Editing a nanobody against a Streptomyces response regulator receiver domain

Target sequence: MHDVLLVEDDDVIRTATSLGLADHGYRVTAAADGLEGLRLFRESAPDIALLDVMLPGLDGVSLAGRIRAESGVPVLLMSARSDPVDVVLGLEAGADDYVTKPYDVGVLVARVRALC

Starting nanobody (VHH), the binder: QVQLVESGGGSVQAGGSLRLSCVASGDISSFHTVGWFRQAPGKEREGVAALIIAADYEYYADSVKGRFTVSLDNAKNTVYLQMNSLKPEDTALYYCAALKRPVYVLLKPEDYDYWGQGTQVTVSA

Backbone model:
Amino acid sequence: MHDVLLVEDDDVIRTATSLGLADHGYRVTAAADGLEGLRLFRESAPDIALLDVMLPGLDGVSLAGRIRAESGVPVLLMSARSDPVDVVLGLEAGADDYVTKPYDVGVLVARVRALC
Amino acid sequence: QVQLVESGGGSVQAGGSLRLSCVASGDISSFHTVGWFRQAPGKEREGVAALIIAADYEYYADSVKGRFTVSLDNAKNTVYLQMNSLKPEDTALYYCAALKRPVYVLLKPEDYDYWGQGTQVTVSA
Repeated sequence: MHDVLLVEDDDVIRTATSLGLADHGYRVTAAADGLEGLRLFRESAPDIALLDVMLPGLDGVSLAGRIRAESGVPVLLMSARSDPVDVVLGLEAGADDYVTKPYDVGVLVARVRALC
Repeated sequence: QVQLVESGGGSVQAGGSLRLSCVASGDISSFHTVGWFRQAPGKEREGVAALIIAADYEYYADSVKGRFTVSLDNAKNTVYLQMNSLKPEDTALYYCAALKRPVYVLLKPEDYDYWGQGTQVTVSA
């Protein structure tokens, strides 16, 4: 598995996470909001999507549902610990797993490898 | 469309230095990533160094780490590759390449969209 879509609105987190995944051999396509994320999902046909729950525009739960409607691609949600309802709704919408923010990139890489 | 032009190649004895330049016809700071690649006769093209422009992040192949430095001069619309402590194994045609998409690929040439025609570097023993 080599192609990752990352949708994360924080510029610093998005860059650091993308670089960490790229250092582990992944091709990372990165989007700053959910609508850009959906567009790039369709254009890049990634092997896995990593979606922040709290995104401007189309939120991560809604984005997970849109991706599931079009594809069986694994979806991992990245959520703040303070909102367990959004995690439940995301898993019901079709996400395959989640990781709590803040996360260690090494742990994220391990979860990406496991979702194959 | 955007054109990339490399210069600064030449012949040098082992241990010497060269600086390659990559000039873009458009605004070079508009790219997401600029990379340097090389191809020796009979070998596949390989990545040498990459600069992720907005992040000011430099990435290097293990074979050149510590000897080569990539940098950007916005005022001159130029990305440089400073090559020190050159070895005969560094002999190759060197290419500048770039991409605008928000893709983190580092040194994978198949993901770069724009390519120069190359500048030759020859390192004699």

The site spans a target helix, including Thr15, Leu19 and Ala22, and a strand running from Arg27 to Ala30. The binder starts with CDR2 against the helix and CDR3 reaching both. Numbering is sequential along each chain, not an antibody scheme. All structures and binding changes here are computed, and none is confirmed by measurement. Each round edits the incumbent, the best design so far, and is compared with it.

Round 1. The T33D/D111S variant should bind more tightly than the starting design. In CDR3, Ser111 gives up the aspartate's salt bridge to target Arg27 and only grazes it. Position 33 in CDR1 has no lasting target contact before or after, so the contacts do not explain the gain. Both edits are carried forward.

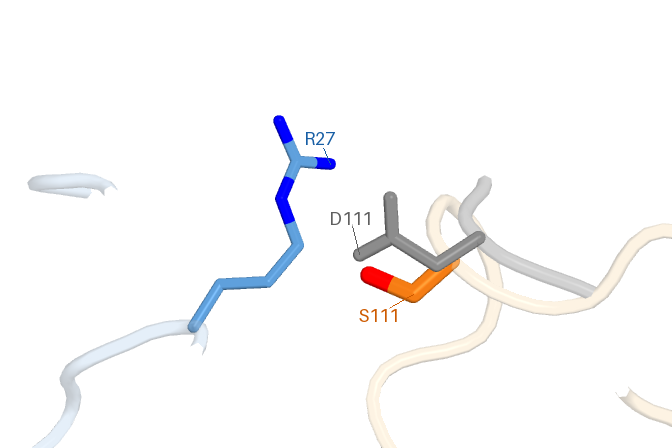
D111S beside target Arg27, with the old side chain gray, the new one orange and target residues blue, as in all close-ups. In every panel, a dashed line is a polar contact in that particular model; the discussion ignores those that don't recur across predictions.

Round 2. Y57K/L106F/K108T is predicted to be far worse. In the incumbent, Tyr57 of CDR2 rests on target Leu19, while in CDR3 Leu106 meets target Ala22 and Asp23 and Lys108 brushes target Met1. The variant has no reliable placement. A charge beside the leucine or extra bulk at 106 could be responsible, but the edits cannot be separated.

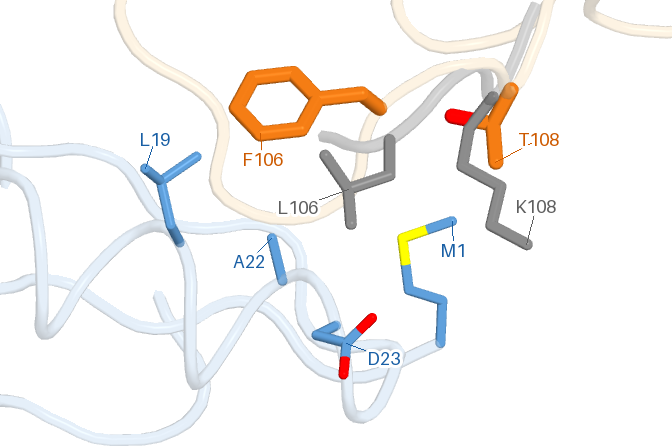
L106F/K108T laid onto the earlier pose, with target Met1, Leu19, Ala22 and Asp23.

Round 3. Model output for Y57I/S111N: greatly impaired binding. Ile57 keeps the tyrosine's contact with target Leu19 and adds Thr15, and Asn111 hydrogen-bonds to target Arg27. Binder Ile52 also settles against that leucine. These apparently useful contacts leave the loss unexplained, and the incumbent stays.

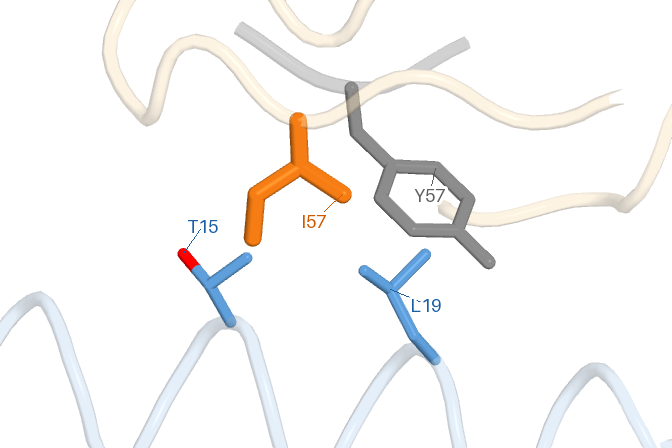
Y57I with target Thr15 and Leu19.

Round 4. The predicted interaction between the target and the V105P variant suffers. This CDR3 position trades target Arg27 for Ala22. Despite new contacts elsewhere, binder Val103, Tyr104 and Leu106 lose their packing against target Arg27, Ala30 and Ala22, respectively. Proline restricts the backbone and may seat the loop less well in this background.

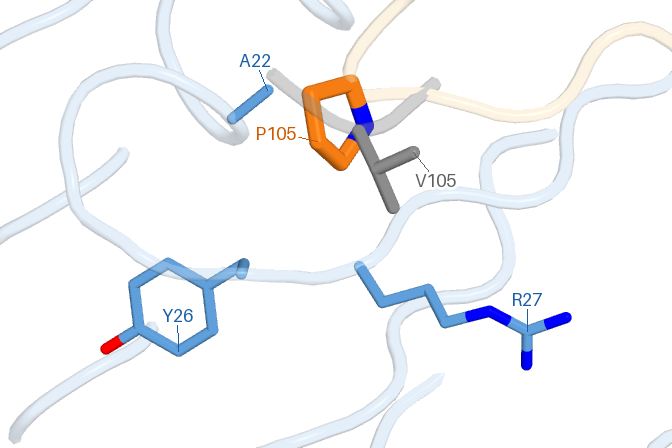
V105P with target Ala22, Tyr26 and Arg27.

Round 5. My read on I52F/V105P/S111D: probably a gain in predicted affinity. In CDR2, Ile52 only skims target Leu19, whereas Phe52 covers both it and Thr15. Asp111 restores the salt bridge to target Arg27, and Pro105 makes no persistent contact. Binder Ala55 gains target Asp11 and Val12, though Tyr104 loses its backbone hydrogen bond to target Val28. Since proline alone was unfavorable, the gain plausibly involves the aromatic ring, the charge pair or their interplay with proline. All three edits enter the incumbent.

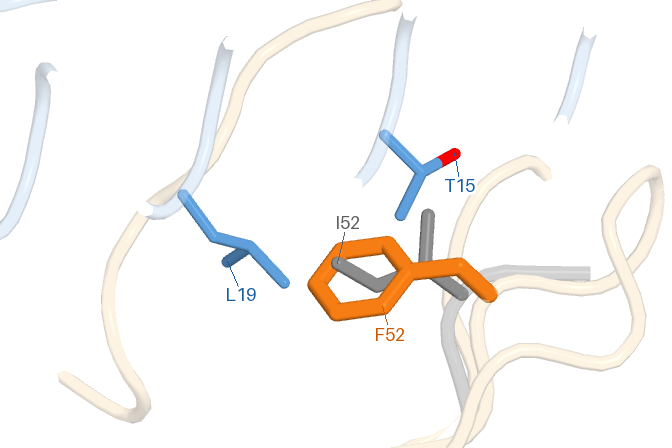
I52F with target Thr15 and Leu19, the old binder laid onto the new pose.

Round 6. L106Y is classed as strongly affinity-reducing in the prediction. Leu106 lies against target Ala22, but with tyrosine there the binder finds no dependable pose. The space beside the helix may be too tight for a ring, which would also fit the phenylalanine in round 2.

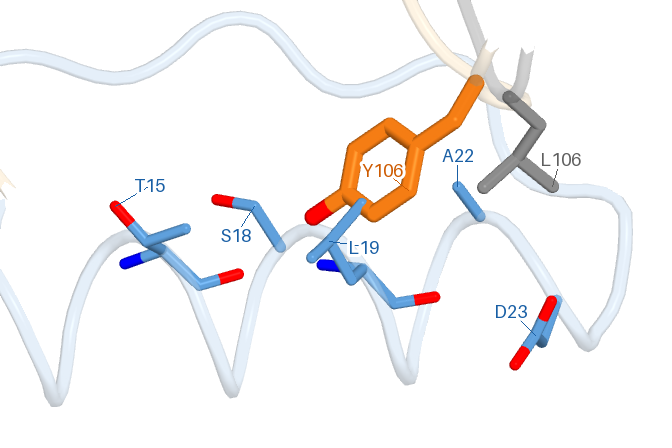
L106Y laid onto the earlier pose, with target Thr15, Ser18, Leu19, Ala22 and Asp23.

Round 7. The F52I/P102I/Y104F variant should bind less tightly than the incumbent. The pose shifts, and Ile52 keeps only a glancing contact with target Thr15. In CDR3, Ile102 retains the backbone hydrogen bond to target Ala30 and adds packing there. Phe104 still meets the helix, and its contact with target Val28 changes from packing to a backbone hydrogen bond. Binder Ala55, Tyr57 and Tyr59 each lose a helix contact, suggesting a looser CDR2, though no single edit can be blamed.

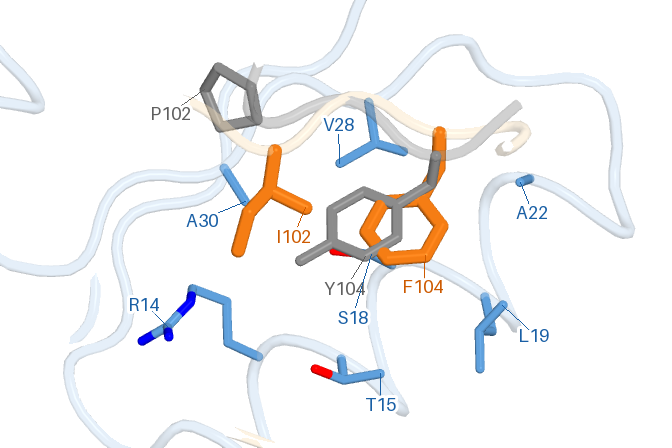
Y104F/P102I with target residues including Thr15, Ser18, Leu19, Val28 and Ala30.

Round 8. The computed call on Y104R is far worse. Tyr104 spans helix and strand, touching target Thr15, Ser18, Leu19 and Val28. The arginine variant cannot be placed with confidence. A flexible, charged chain is probably a poor substitute for a flat ring on this partly nonpolar surface.

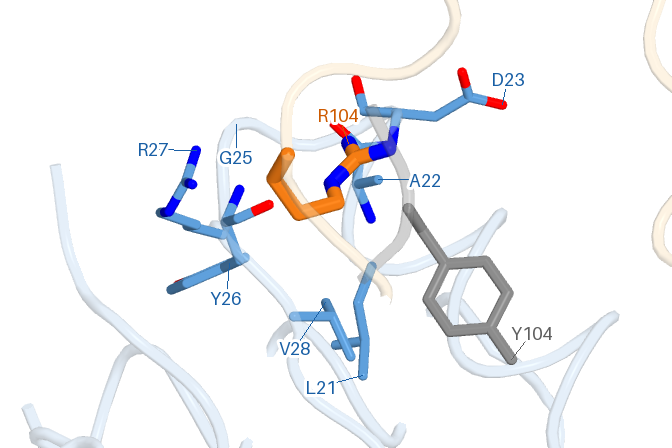
Y104R laid onto the earlier pose, near target Ala22, Tyr26, Arg27 and Val28.

Round 9. Model output for Y57W/D111S: severely impaired binding. The edits replace the tyrosine lying across target Thr15, Ala16 and Leu19 and remove the charge paired with target Arg27. No convincing pose results. Tryptophan may be too large, and the salt bridge may matter more now than in round 1, but neither idea is isolated here.

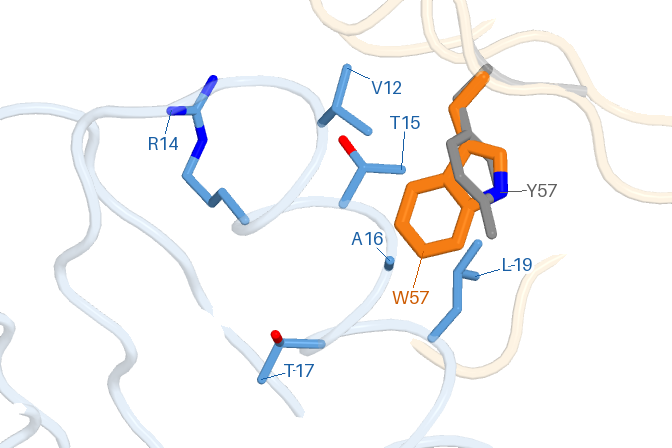
Y57W laid onto the earlier pose, near target Val12, Thr15, Ala16 and Leu19.

Round 10. The modelled interaction with the L106A variant benefits. Ala106 gives up the leucine's contact with target Ala22 and just brushes Leu19. Binder Pro105 takes over at Ala22, and Pro102 gains packing against target Ala30. Tyr104 leaves target Thr15 but recovers its backbone hydrogen bond to Val28. Less bulk seems to let CDR3 settle along the strand, consistent with the poor showing of rings at 106. This becomes the incumbent.

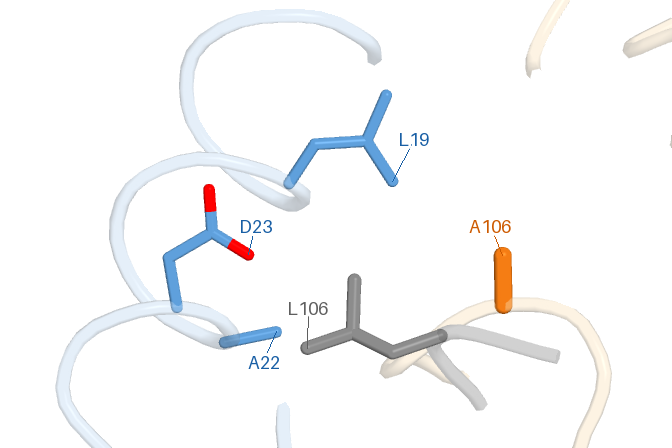
L106A with target Leu19, Ala22 and Asp23.

Round 11. My read on Y104Q: probably a large loss in predicted affinity. The incumbent's Tyr104 nestles against target Ser18, Leu19 and Val28, and glutamine leaves the complex without a trustworthy pose. A neutral polar residue thus fares as poorly as arginine, pointing to the missing ring more than to charge.

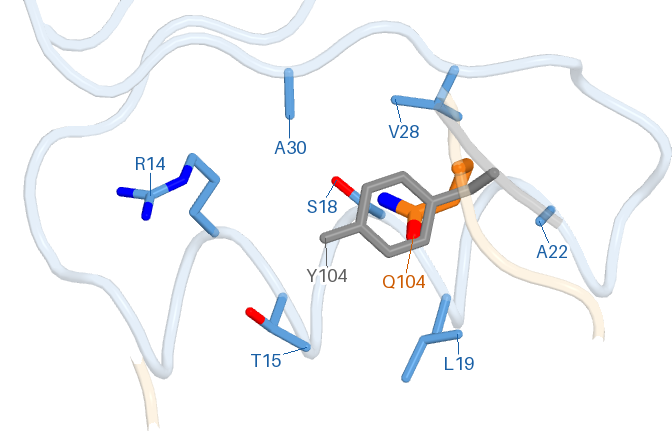
Y104Q laid onto the earlier pose, near target Ser18, Leu19, Val28 and Ala30.

Round 12. P102L is classed as affinity-reducing in the prediction. Leu102 keeps the proline's backbone bond and packing with target Ala30 and also reaches Arg14 and Ala31, while binder Ala55 loses target Val12. The wider reach brings no benefit. Proline's rigidity may help shape CDR3, which would also fit the isoleucine in round 7.

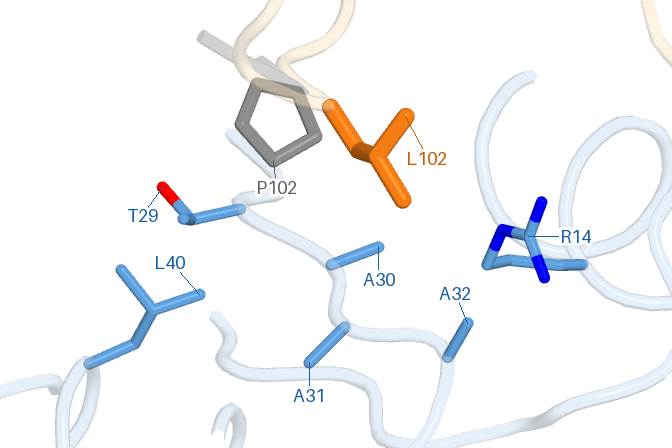
P102L with target residues including Arg14, Ala30 and Ala31.

Round 13. The F52W variant should bind far less tightly than the incumbent. Phe52 sits on target Thr15 and Leu19, but tryptophan yields no well-defined complex. Its larger double ring probably does not fit the same space against the helix.

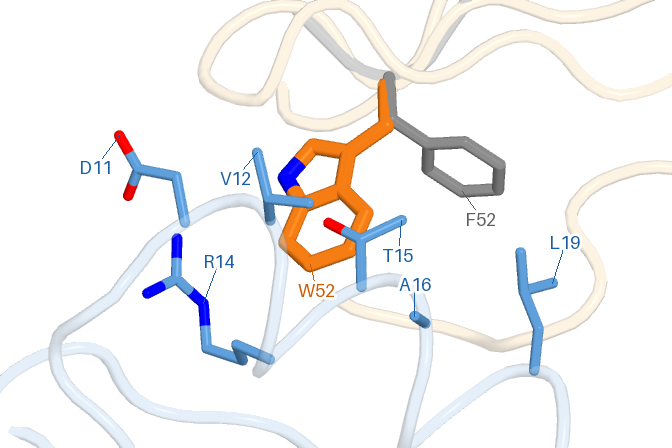
F52W laid onto the earlier pose, near target Val12, Thr15, Ala16 and Leu19.

Round 14. A55V/Y57G is predicted to be far worse. In CDR2, Val55 keeps the alanine's contacts with target Asp11 and Val12 and adds Thr15. Gly57 loses the tyrosine's hold on target Thr15, Ala16 and Leu19. Uncovering that patch is the likelier cause, although valine is not tested alone.

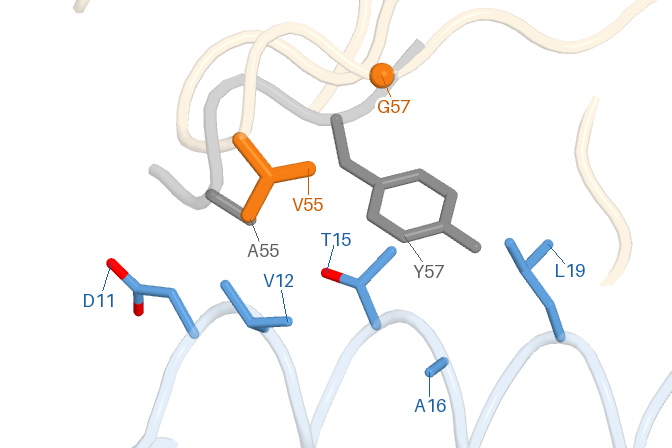
A55V/Y57G with target Asp11, Val12, Thr15, Ala16 and Leu19.

Round 15. Model output for F52T/Y57F/Y59N: greatly impaired binding. All three original CDR2 rings touch target Leu19, and the variant has no credible placement. Swapping two for small polar side chains probably strips away the leucine's nonpolar cover. The effect of Phe57 itself remains unknown.

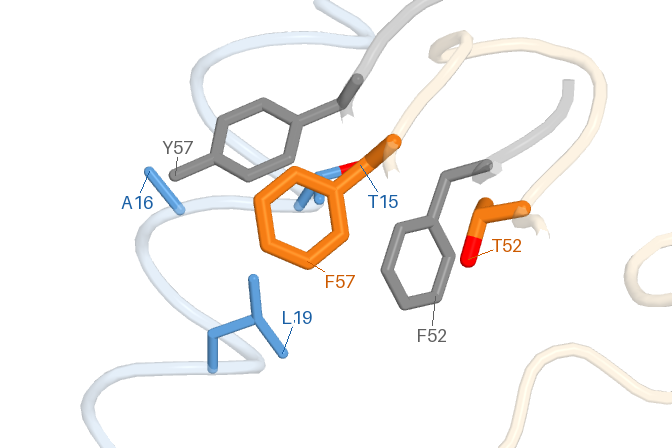
Y57F/F52T with target Thr15, Ala16 and Leu19.

Round 16. The predicted interaction with the D111A variant suffers heavily. Alanine cannot make the salt bridge to target Arg27. New hydrogen bonds from binder Tyr59 to target Asp23 and from Tyr104 to target Thr15 do not compensate, nor does relief of the like-charge approach between binder Arg101 and Arg27. The charge pair appears important in this background, although round 1 improved without it.

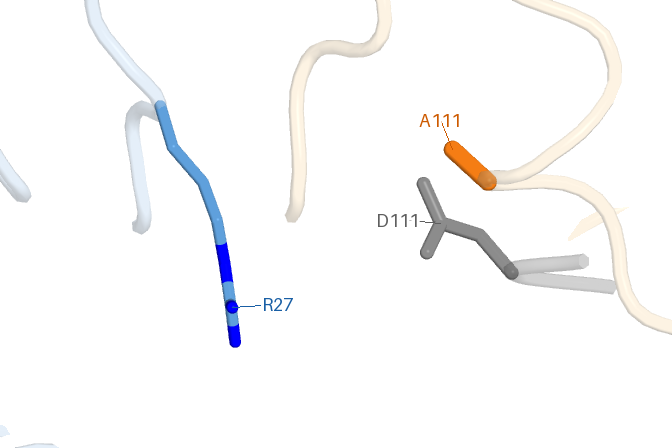
D111A with target Arg27.

Round 17. My read on Y59G: probably a large loss in predicted affinity. Tyr59 leans on target Leu19, whereas glycine makes no lasting contact. Binder Ala55 and Tyr104 pick up target Thr15, and Ala55 loses target Val12. The ring's cover of the leucine seems to matter, though glycine may also loosen the backbone.

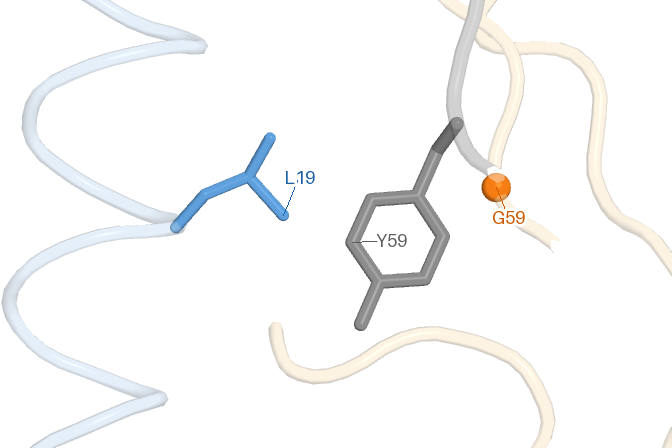
Y59G with target Leu19.

The best design is the round 10 incumbent, predicted to bind far better than the start. It carries T33D/I52F/V105P/L106A, with Asp111 restored.

Final sequence: QVQLVESGGGSVQAGGSLRLSCVASGDISSFHDVGWFRQAPGKEREGVAALFIAADYEYYADSVKGRFTVSLDNAKNTVYLQMNSLKPEDTALYYCAALKRPVYPALKPEDYDYWGQGTQVTVSA

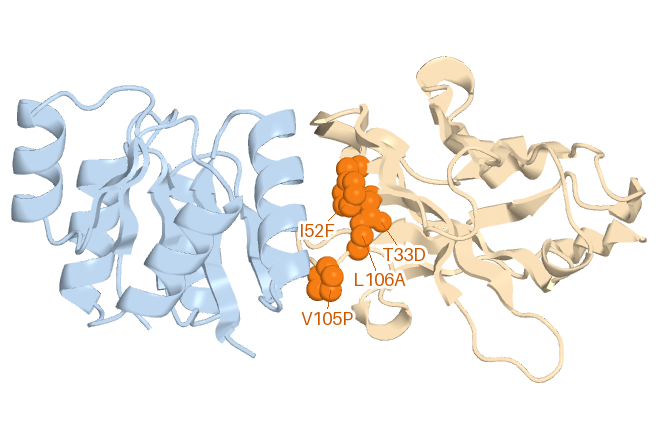
The final complex, with the target pale blue, the binder pale orange and side chains that differ from the start as orange spheres.

The predictions favor a binder that surrounds target Leu19 with aromatic rings: Phe52, Tyr57 and Tyr59 from CDR2, and Tyr104 from CDR3. Single edits support those at 52, 59 and 104, while Tyr57 is only ever replaced alongside other changes. Binder Ala54 and Ala55 lie against the helix near target Asp11.

Along the strand, the predictions favor backbone hydrogen bonds from binder Pro102 and Tyr104 to target Ala30 and Val28, with Val103 against target Arg27 and, in the final background, Asp111 pairing with its charge. Position 106 does best small, with Pro105 meeting target Ala22, though that proline is unfavorable when introduced alone.

They disfavor tryptophan at 52, glycine at 59, leucine at 102, arginine or glutamine at 104, a ring at 106 and alanine at 111. Extra contacts alone are no assurance of better predicted binding.